# A minibinder against a translation elongation factor-like protein

A histidine on a loop, beside a patch of strands bearing a phenylalanine and several smaller hydrophobic residues: that was the landmark of this site. The target was a translation elongation factor-like protein from an unclassified Candidatus Omnitrophota organism, or possibly one domain of it.

Here is the target's sequence: MKKKSAAKGKKRKSAAIGVVTHYFPNVKAAVVMLKKPLVVGEEVKFQGHTTNFSQKVTSMQINHRPLQRAKKGDEIGLEVNERVREHDLLLPAEERLASQSVNRPSVG

And here is the starting design, an 83-residue minibinder: SKEEALEELAEYLLEEKRELEKEGVSESERREVRGAIRRFLEVVRRNLSPDEIADMLYYFEVFGASSPEEFVRLLRSVIKKIQ

The predicted pose of the binder on its target:
């Protein structure tokens, strides 16, 4: 009875802010399809098979224009500090993810 | 081909230039943007493959600028990253 809750992968997907759909290697930038709102200034984490790093969202682009706040369903561009790959997840910062886990199961 | 990819990229950048220069932009600023585009395309021709040029077009479809000055900075920034 060690694992009654969702698998680690399912928990990450349900917490995901978005999914990487493209990476521009010459300029270290990515396109992300959003599943949840995102604002400039948030600390986020990119995670996948070869990807595991955090960064601050310093800017976002939609349709070649900058914006401060993006919503679910938007496809945004942003600069990334390290290489990302298609299908990598964009997650809340590690601290927020851990906090969510601790607080949720109290009710069931 | 490389030349076709470059022409598509150039056309896109020139259209972006026209959008940014609708009103209140000096002839000096217009020339600076034109010069920045010309230099950027020369660097791209020298350093990128046709597939990379097509990818760069996609980059500019996603990333842009709000003013002619920002556009020049963006082009110069990309030049520096490519070289």

Structures and outcomes alike were computed rather than measured, with each swap's effect inferred from the predicted interface.

That histidine was the target's H64. At the start, it hydrogen-bonded to binder E16 in helix 1 and, backbone to backbone, to binder V62 in helix 3. The binder's D55, Y58, Y59 and F63 gathered around target F24, while its helix 4 rested against target V27. Each mutant was made from, and compared with, the best design so far, which I'll call the working design.

## Helix 3 and its neighbours

The first mutant, E52R/Y59F/F63I, was predicted to be very harmful. In helix 3, E52 had grazed target N26, and Y59 had lain against target F24 and V27. In the following loop, F63 had nestled among target F24, A29, Q61, G77 and L78. The mutant could not be placed reliably, and no one swap could take the blame.

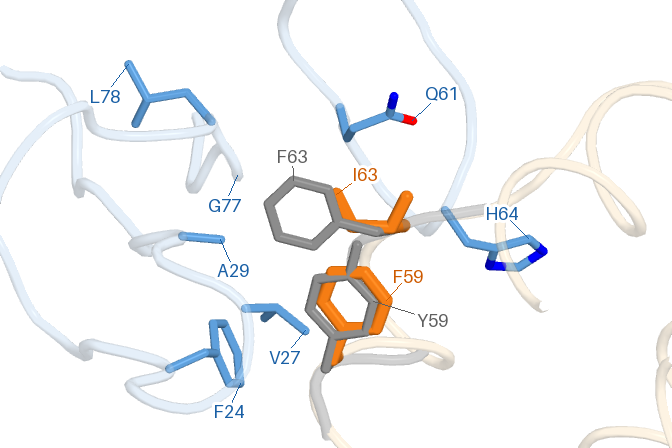
F63I and Y59F laid onto the earlier pose near target F24, V27 and A29, with old side chains gray, new ones orange and target residues blue. These views use one predicted model apiece and draw its polar contacts as dashes; some don't hold up in repeat predictions, and the text doesn't count them.

E16Y/E61F/A65P came out as harmful in the prediction. Y16 kept a hydrogen bond to target H64 and leaned against it, F61 turned a glancing contact into a backbone hydrogen bond to H64, and loop position 65 stayed marginal. But binder V62 lost its backbone bond to H64, which may have outweighed the gains.

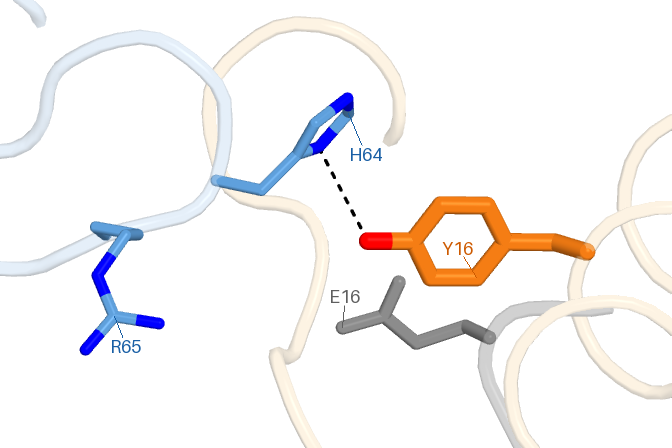
E16Y beside target H64 and R65.

The prediction for E61H/F63W/A65L was also harmful. Binder positions 61 and 65 still only brushed target H64. W63 kept most of phenylalanine's partners, reached target E79 and made a backbone hydrogen bond to H64, but lost F24; binder Y58 also left target V31. Perhaps the larger ring fitted the patch less well, though it was not tested alone.

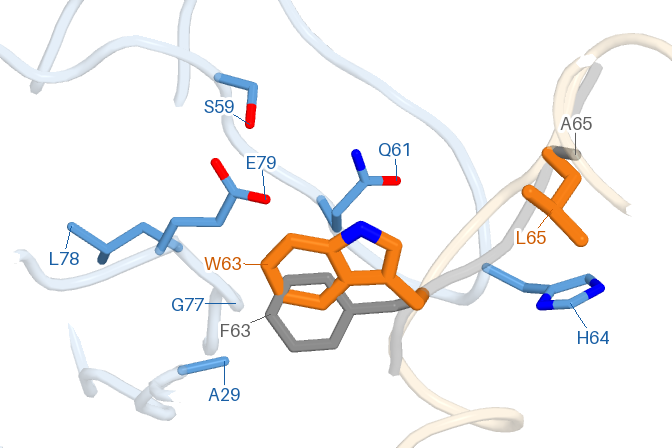
F63W and A65L with target A29, Q61, H64, L78 and E79.

Y59F on its own was predicted to be harmful. Removing the hydroxyl left the ring against target F24 and V27, so the contacts did not explain the loss.

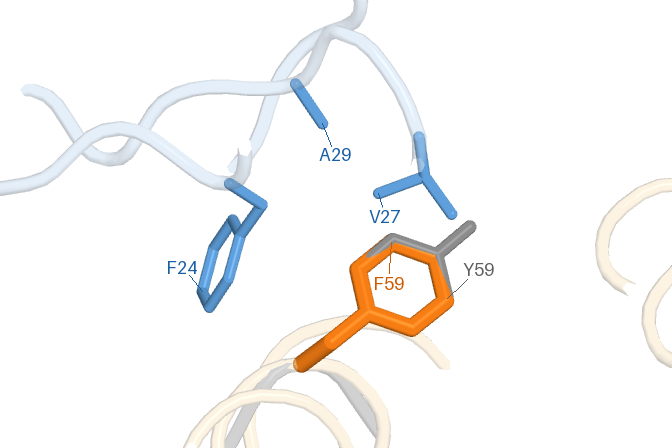
Y59F beside target F24, V27 and A29.

## Helix 4

S77K was predicted to be harmless, making no real difference. Serine had no lasting contact with the target, whereas lysine formed a salt bridge with target E79, and binder K81 gained a hydrogen bond to the backbone of target V27. Polar contacts at a rim compete with water, which may be why they added so little. The swap was not kept.

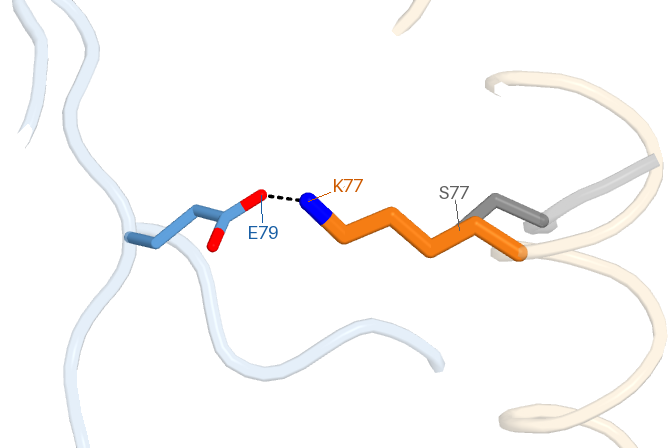
S77K and target E79.

## Over the target's strands

F63S was predicted to do great harm. The phenylalanine had spanned the patch from target F24 to L78, and with serine the binder found no dependable position. This single swap suggested that a small polar group could not replace a ring covering largely nonpolar surface.

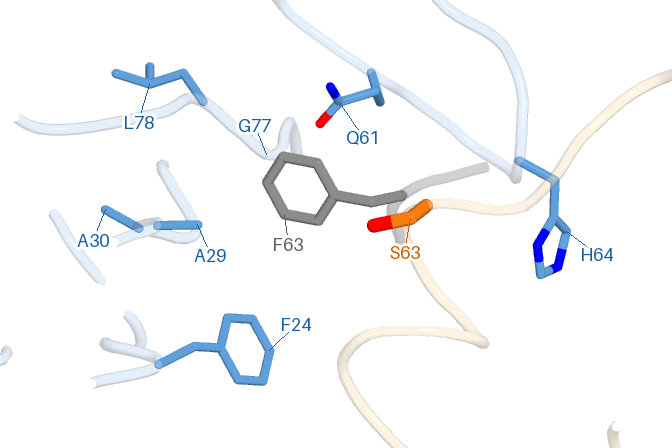
F63S among target F24, A29, Q61, G77 and L78.

For D55N/V62N/V78I, the predicted effect was again very harmful. D55 had hydrogen-bonded to target H22 and touched F24, V62 had met target V31, and V78 had met target V27. No trustworthy complex remained. Losing the charge beside a histidine, or putting an amide against a valine, could have mattered, but the swaps were not separated.

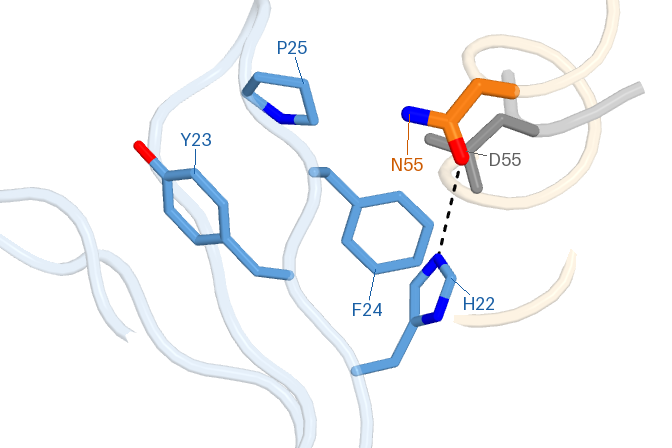
D55N near target H22, Y23, F24 and P25.

## Helix 3 and the histidine loop

S28G/E61Q/V62I was predicted to be helpful and became the working design. Position 28, in helix 2, had no steady contact before or after. The binder's new Q61 skimmed target N63 and H64, as glutamate had. I62 kept the backbone bond to H64 but lost valine's contact with target V31. The contacts offered no clear reason for the gain, and the credit belonged to the set.

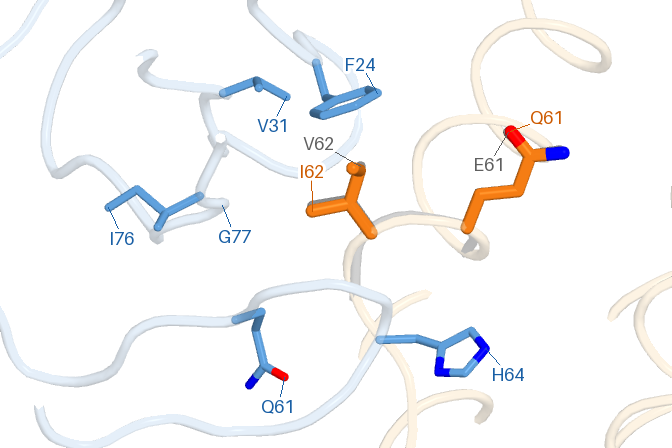
V62I and E61Q with target F24, V31 and H64.

Next came Q61H in the binder, helpful by prediction and carried forward. Histidine, like glutamine, only skimmed target N63 and H64, leaving the cause unclear. Notice that H61 had appeared earlier in a harmful triple: a group's result need not hold for each member.

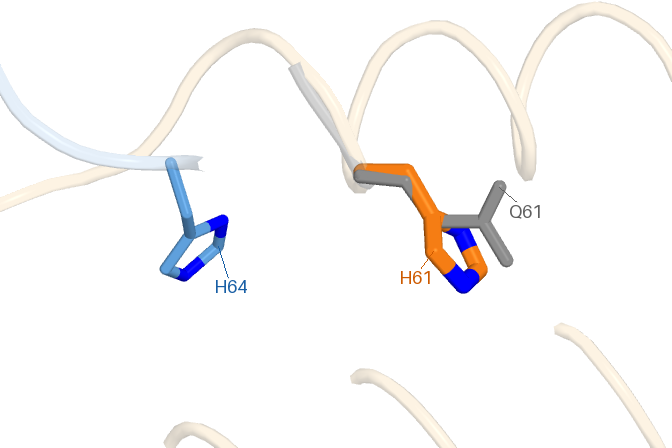
The binder's Q61H beside target H64.

## The tyrosines of helix 3

On this working design, Y59F was predicted to be very harmful. Either ring lay against target F24 and V27. The hydroxyl seemed to matter in some way that those contacts did not reveal.

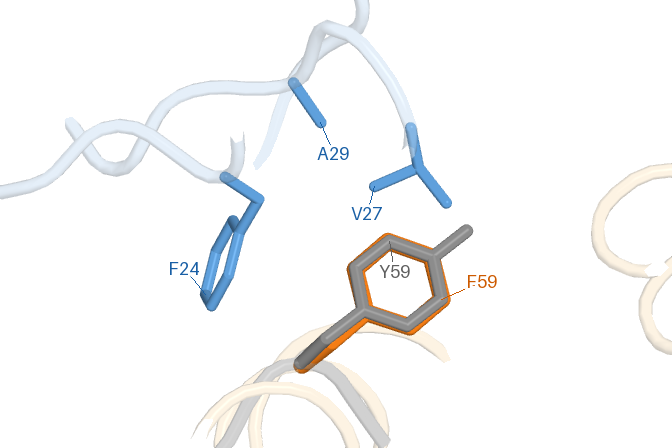
Y59F with target F24, V27 and A29.

Great harm was also predicted for Y58Q. Tyrosine had pressed against target H22 and F24, while glutamine scarcely reached F24. Binder I62 picked up a contact with F24, but that apparently could not replace a broad aromatic face against the target's rings.

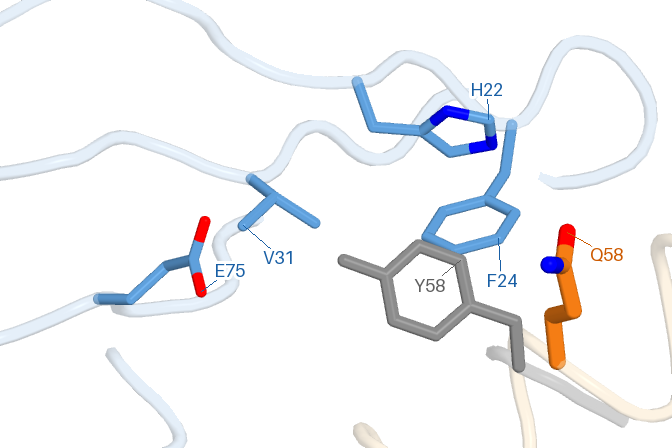
Y58Q near target H22, F24, V31 and E75.

## Along helix 3 and into the binder's loop

A65M was predicted to be very harmful. Alanine and methionine both just grazed target H64, so the contacts gave no explanation. One possibility is that this loop accommodated a long side chain poorly.

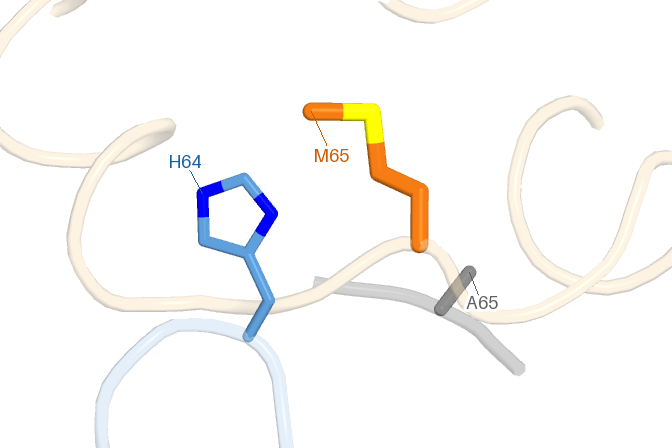
A65M beside target H64.

With E52Q/M56F/G64P, the prediction was one of severe harm. All had been fringe residues: E52 near target N26, M56 near target N26 and V27, and G64 near target Q61 and H64. Yet the mutant could not be placed with confidence. Proline forbids many backbone shapes open to glycine, so a distorted loop was one plausible cause.

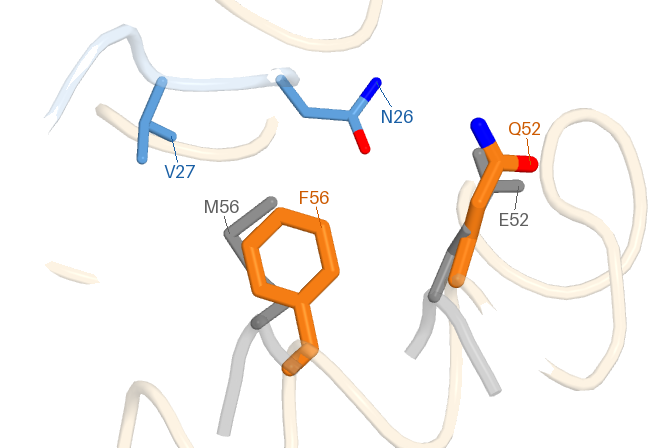
M56F and E52Q near target N26 and V27.

E52H/I62T/A65P was likewise predicted to be very harmful. E52 and A65 had made only slight contact, but I62 had been backbone-bonded to target H64. The mutant had no reliable arrangement to inspect. A polar threonine or a rigid proline may have unsettled the stretch facing that histidine.

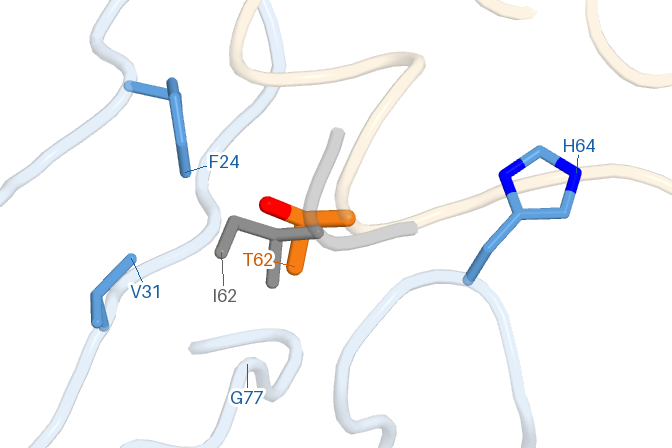
I62T with target F24, V31, H64 and G77.

Y58F/Y59L/I62P, too, was very harmful by prediction, leaving no credible complex. The tyrosines had covered target H22, F24 and V27, and I62 had bonded to target H64. Leucine removed an aromatic ring, and proline, lacking an amide hydrogen, tends to disrupt helices. Either could have contributed, as could the lost hydroxyl at 58.

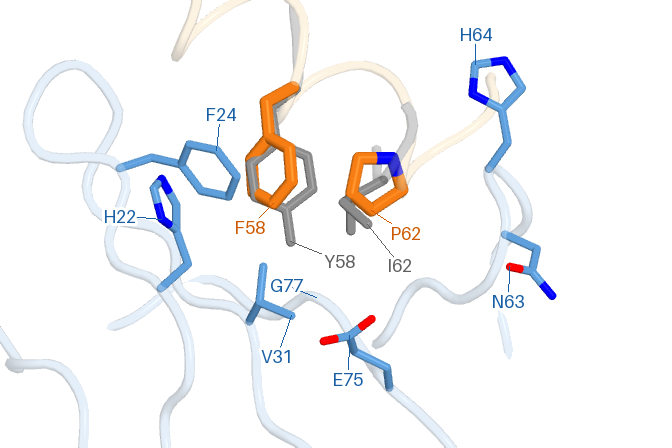
Y58F and I62P laid onto the earlier pose near target H22, F24, V31 and H64.

## Helices 1 and 3 and their loops

E16R was predicted to be helpful and joined the working design. Glutamate had hydrogen-bonded to target H64; arginine lay against it instead, as its long chain and flat tip allow. Meanwhile, binder H61 gained a backbone-to-backbone bond with H64, and the backbone of binder G64 bonded to target Q61. The benefit may have come from a closer fit along the target's loop.

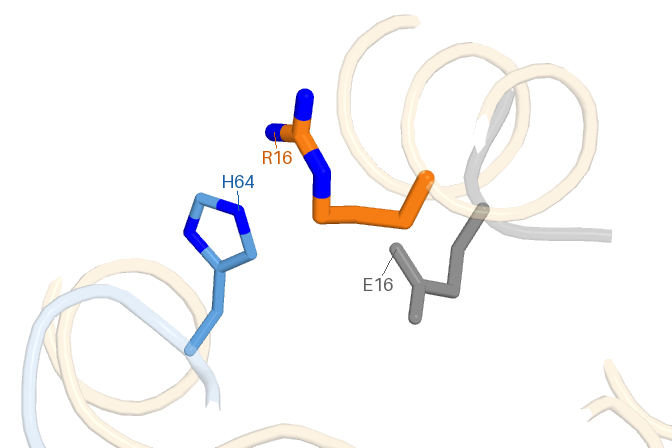
E16R beside target H64.

Y59F, now with R16 in place, was predicted to be harmful. Once more the contacts with target F24 and V27 survived, and the preference for tyrosine went unexplained.

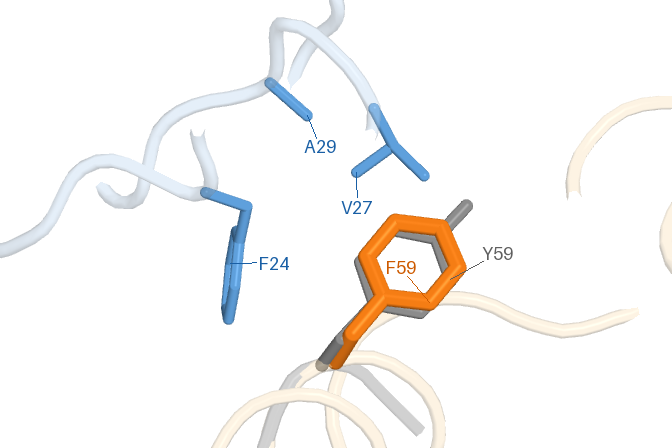
Y59F near target F24, V27 and A29.

For E23L, the predicted effect was harmless, essentially neutral. Neither residue at this binder loop position made steady contact with the target, which probably explained the indifference. The working design kept its glutamate.

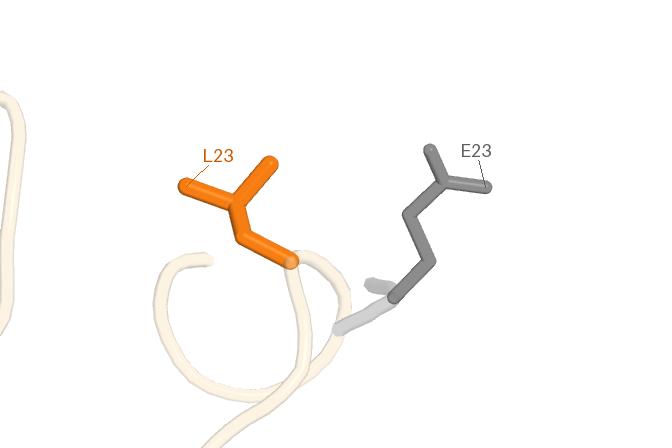
E23L, with no target residue close enough to be drawn.

Y59W/F60Y/S66D was predicted to be very harmful. Y59 had rested on target F24 and V27, while F60 and S66 had only brushed target H64 and P66, respectively. The mutant's placement was uncertain. Tryptophan may have been too bulky for the tyrosine's place, but the added hydroxyl and charge could not be excluded.

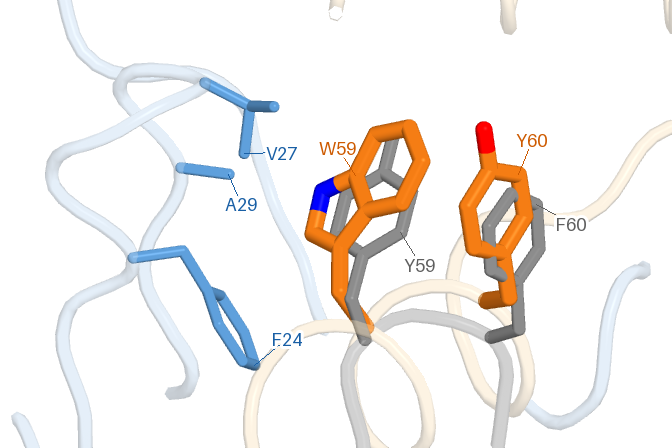
Y59W and F60Y near target F24, V27 and A29.

## The whole interface

The best design overall carried E16R/S28G/E61H/V62I, together predicted to be very helpful relative to the start.

Here is its sequence: SKEEALEELAEYLLERKRELEKEGVSEGERREVRGAIRRFLEVVRRNLSPDEIADMLYYFHIFGASSPEEFVRLLRSVIKKIQ

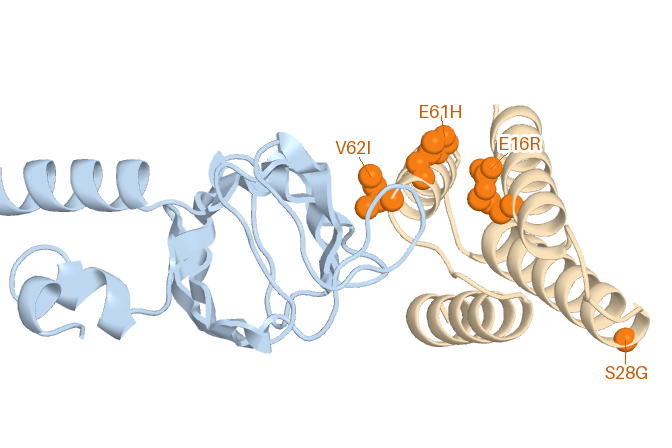
The final complex, with the target pale blue, the binder pale orange and side chains that differ from the start as orange spheres.

Its interface was confidently predicted. Target H64 made backbone-to-backbone bonds with binder H61, I62 and A65, hydrogen-bonded to binder Y12 and lay against binder R16. In helix 4, V78 and K81 met target V27, and K81 formed a salt bridge with target E79.

So what did this target want? Around its F24, the predictions favored aromatic binder residues: tyrosine at 58, tyrosine rather than phenylalanine at 59, and phenylalanine at 63. Binder D55 supplied a hydrogen bond to target H22, though it was never changed alone. Around target H64, they favored a backbone able to pair with the loop, with arginine at binder position 16, histidine at 61 and a small alanine at 65. A branched hydrophobic residue at 62 was supported only by combined swaps.

The predictions argued against polar replacements for the rings at 58 and 63, against methionine at 65 and, less certainly, against proline at 62, 64 or 65. They favored keeping the aromatic cluster and the backbone pairing intact over adding contacts at the rim.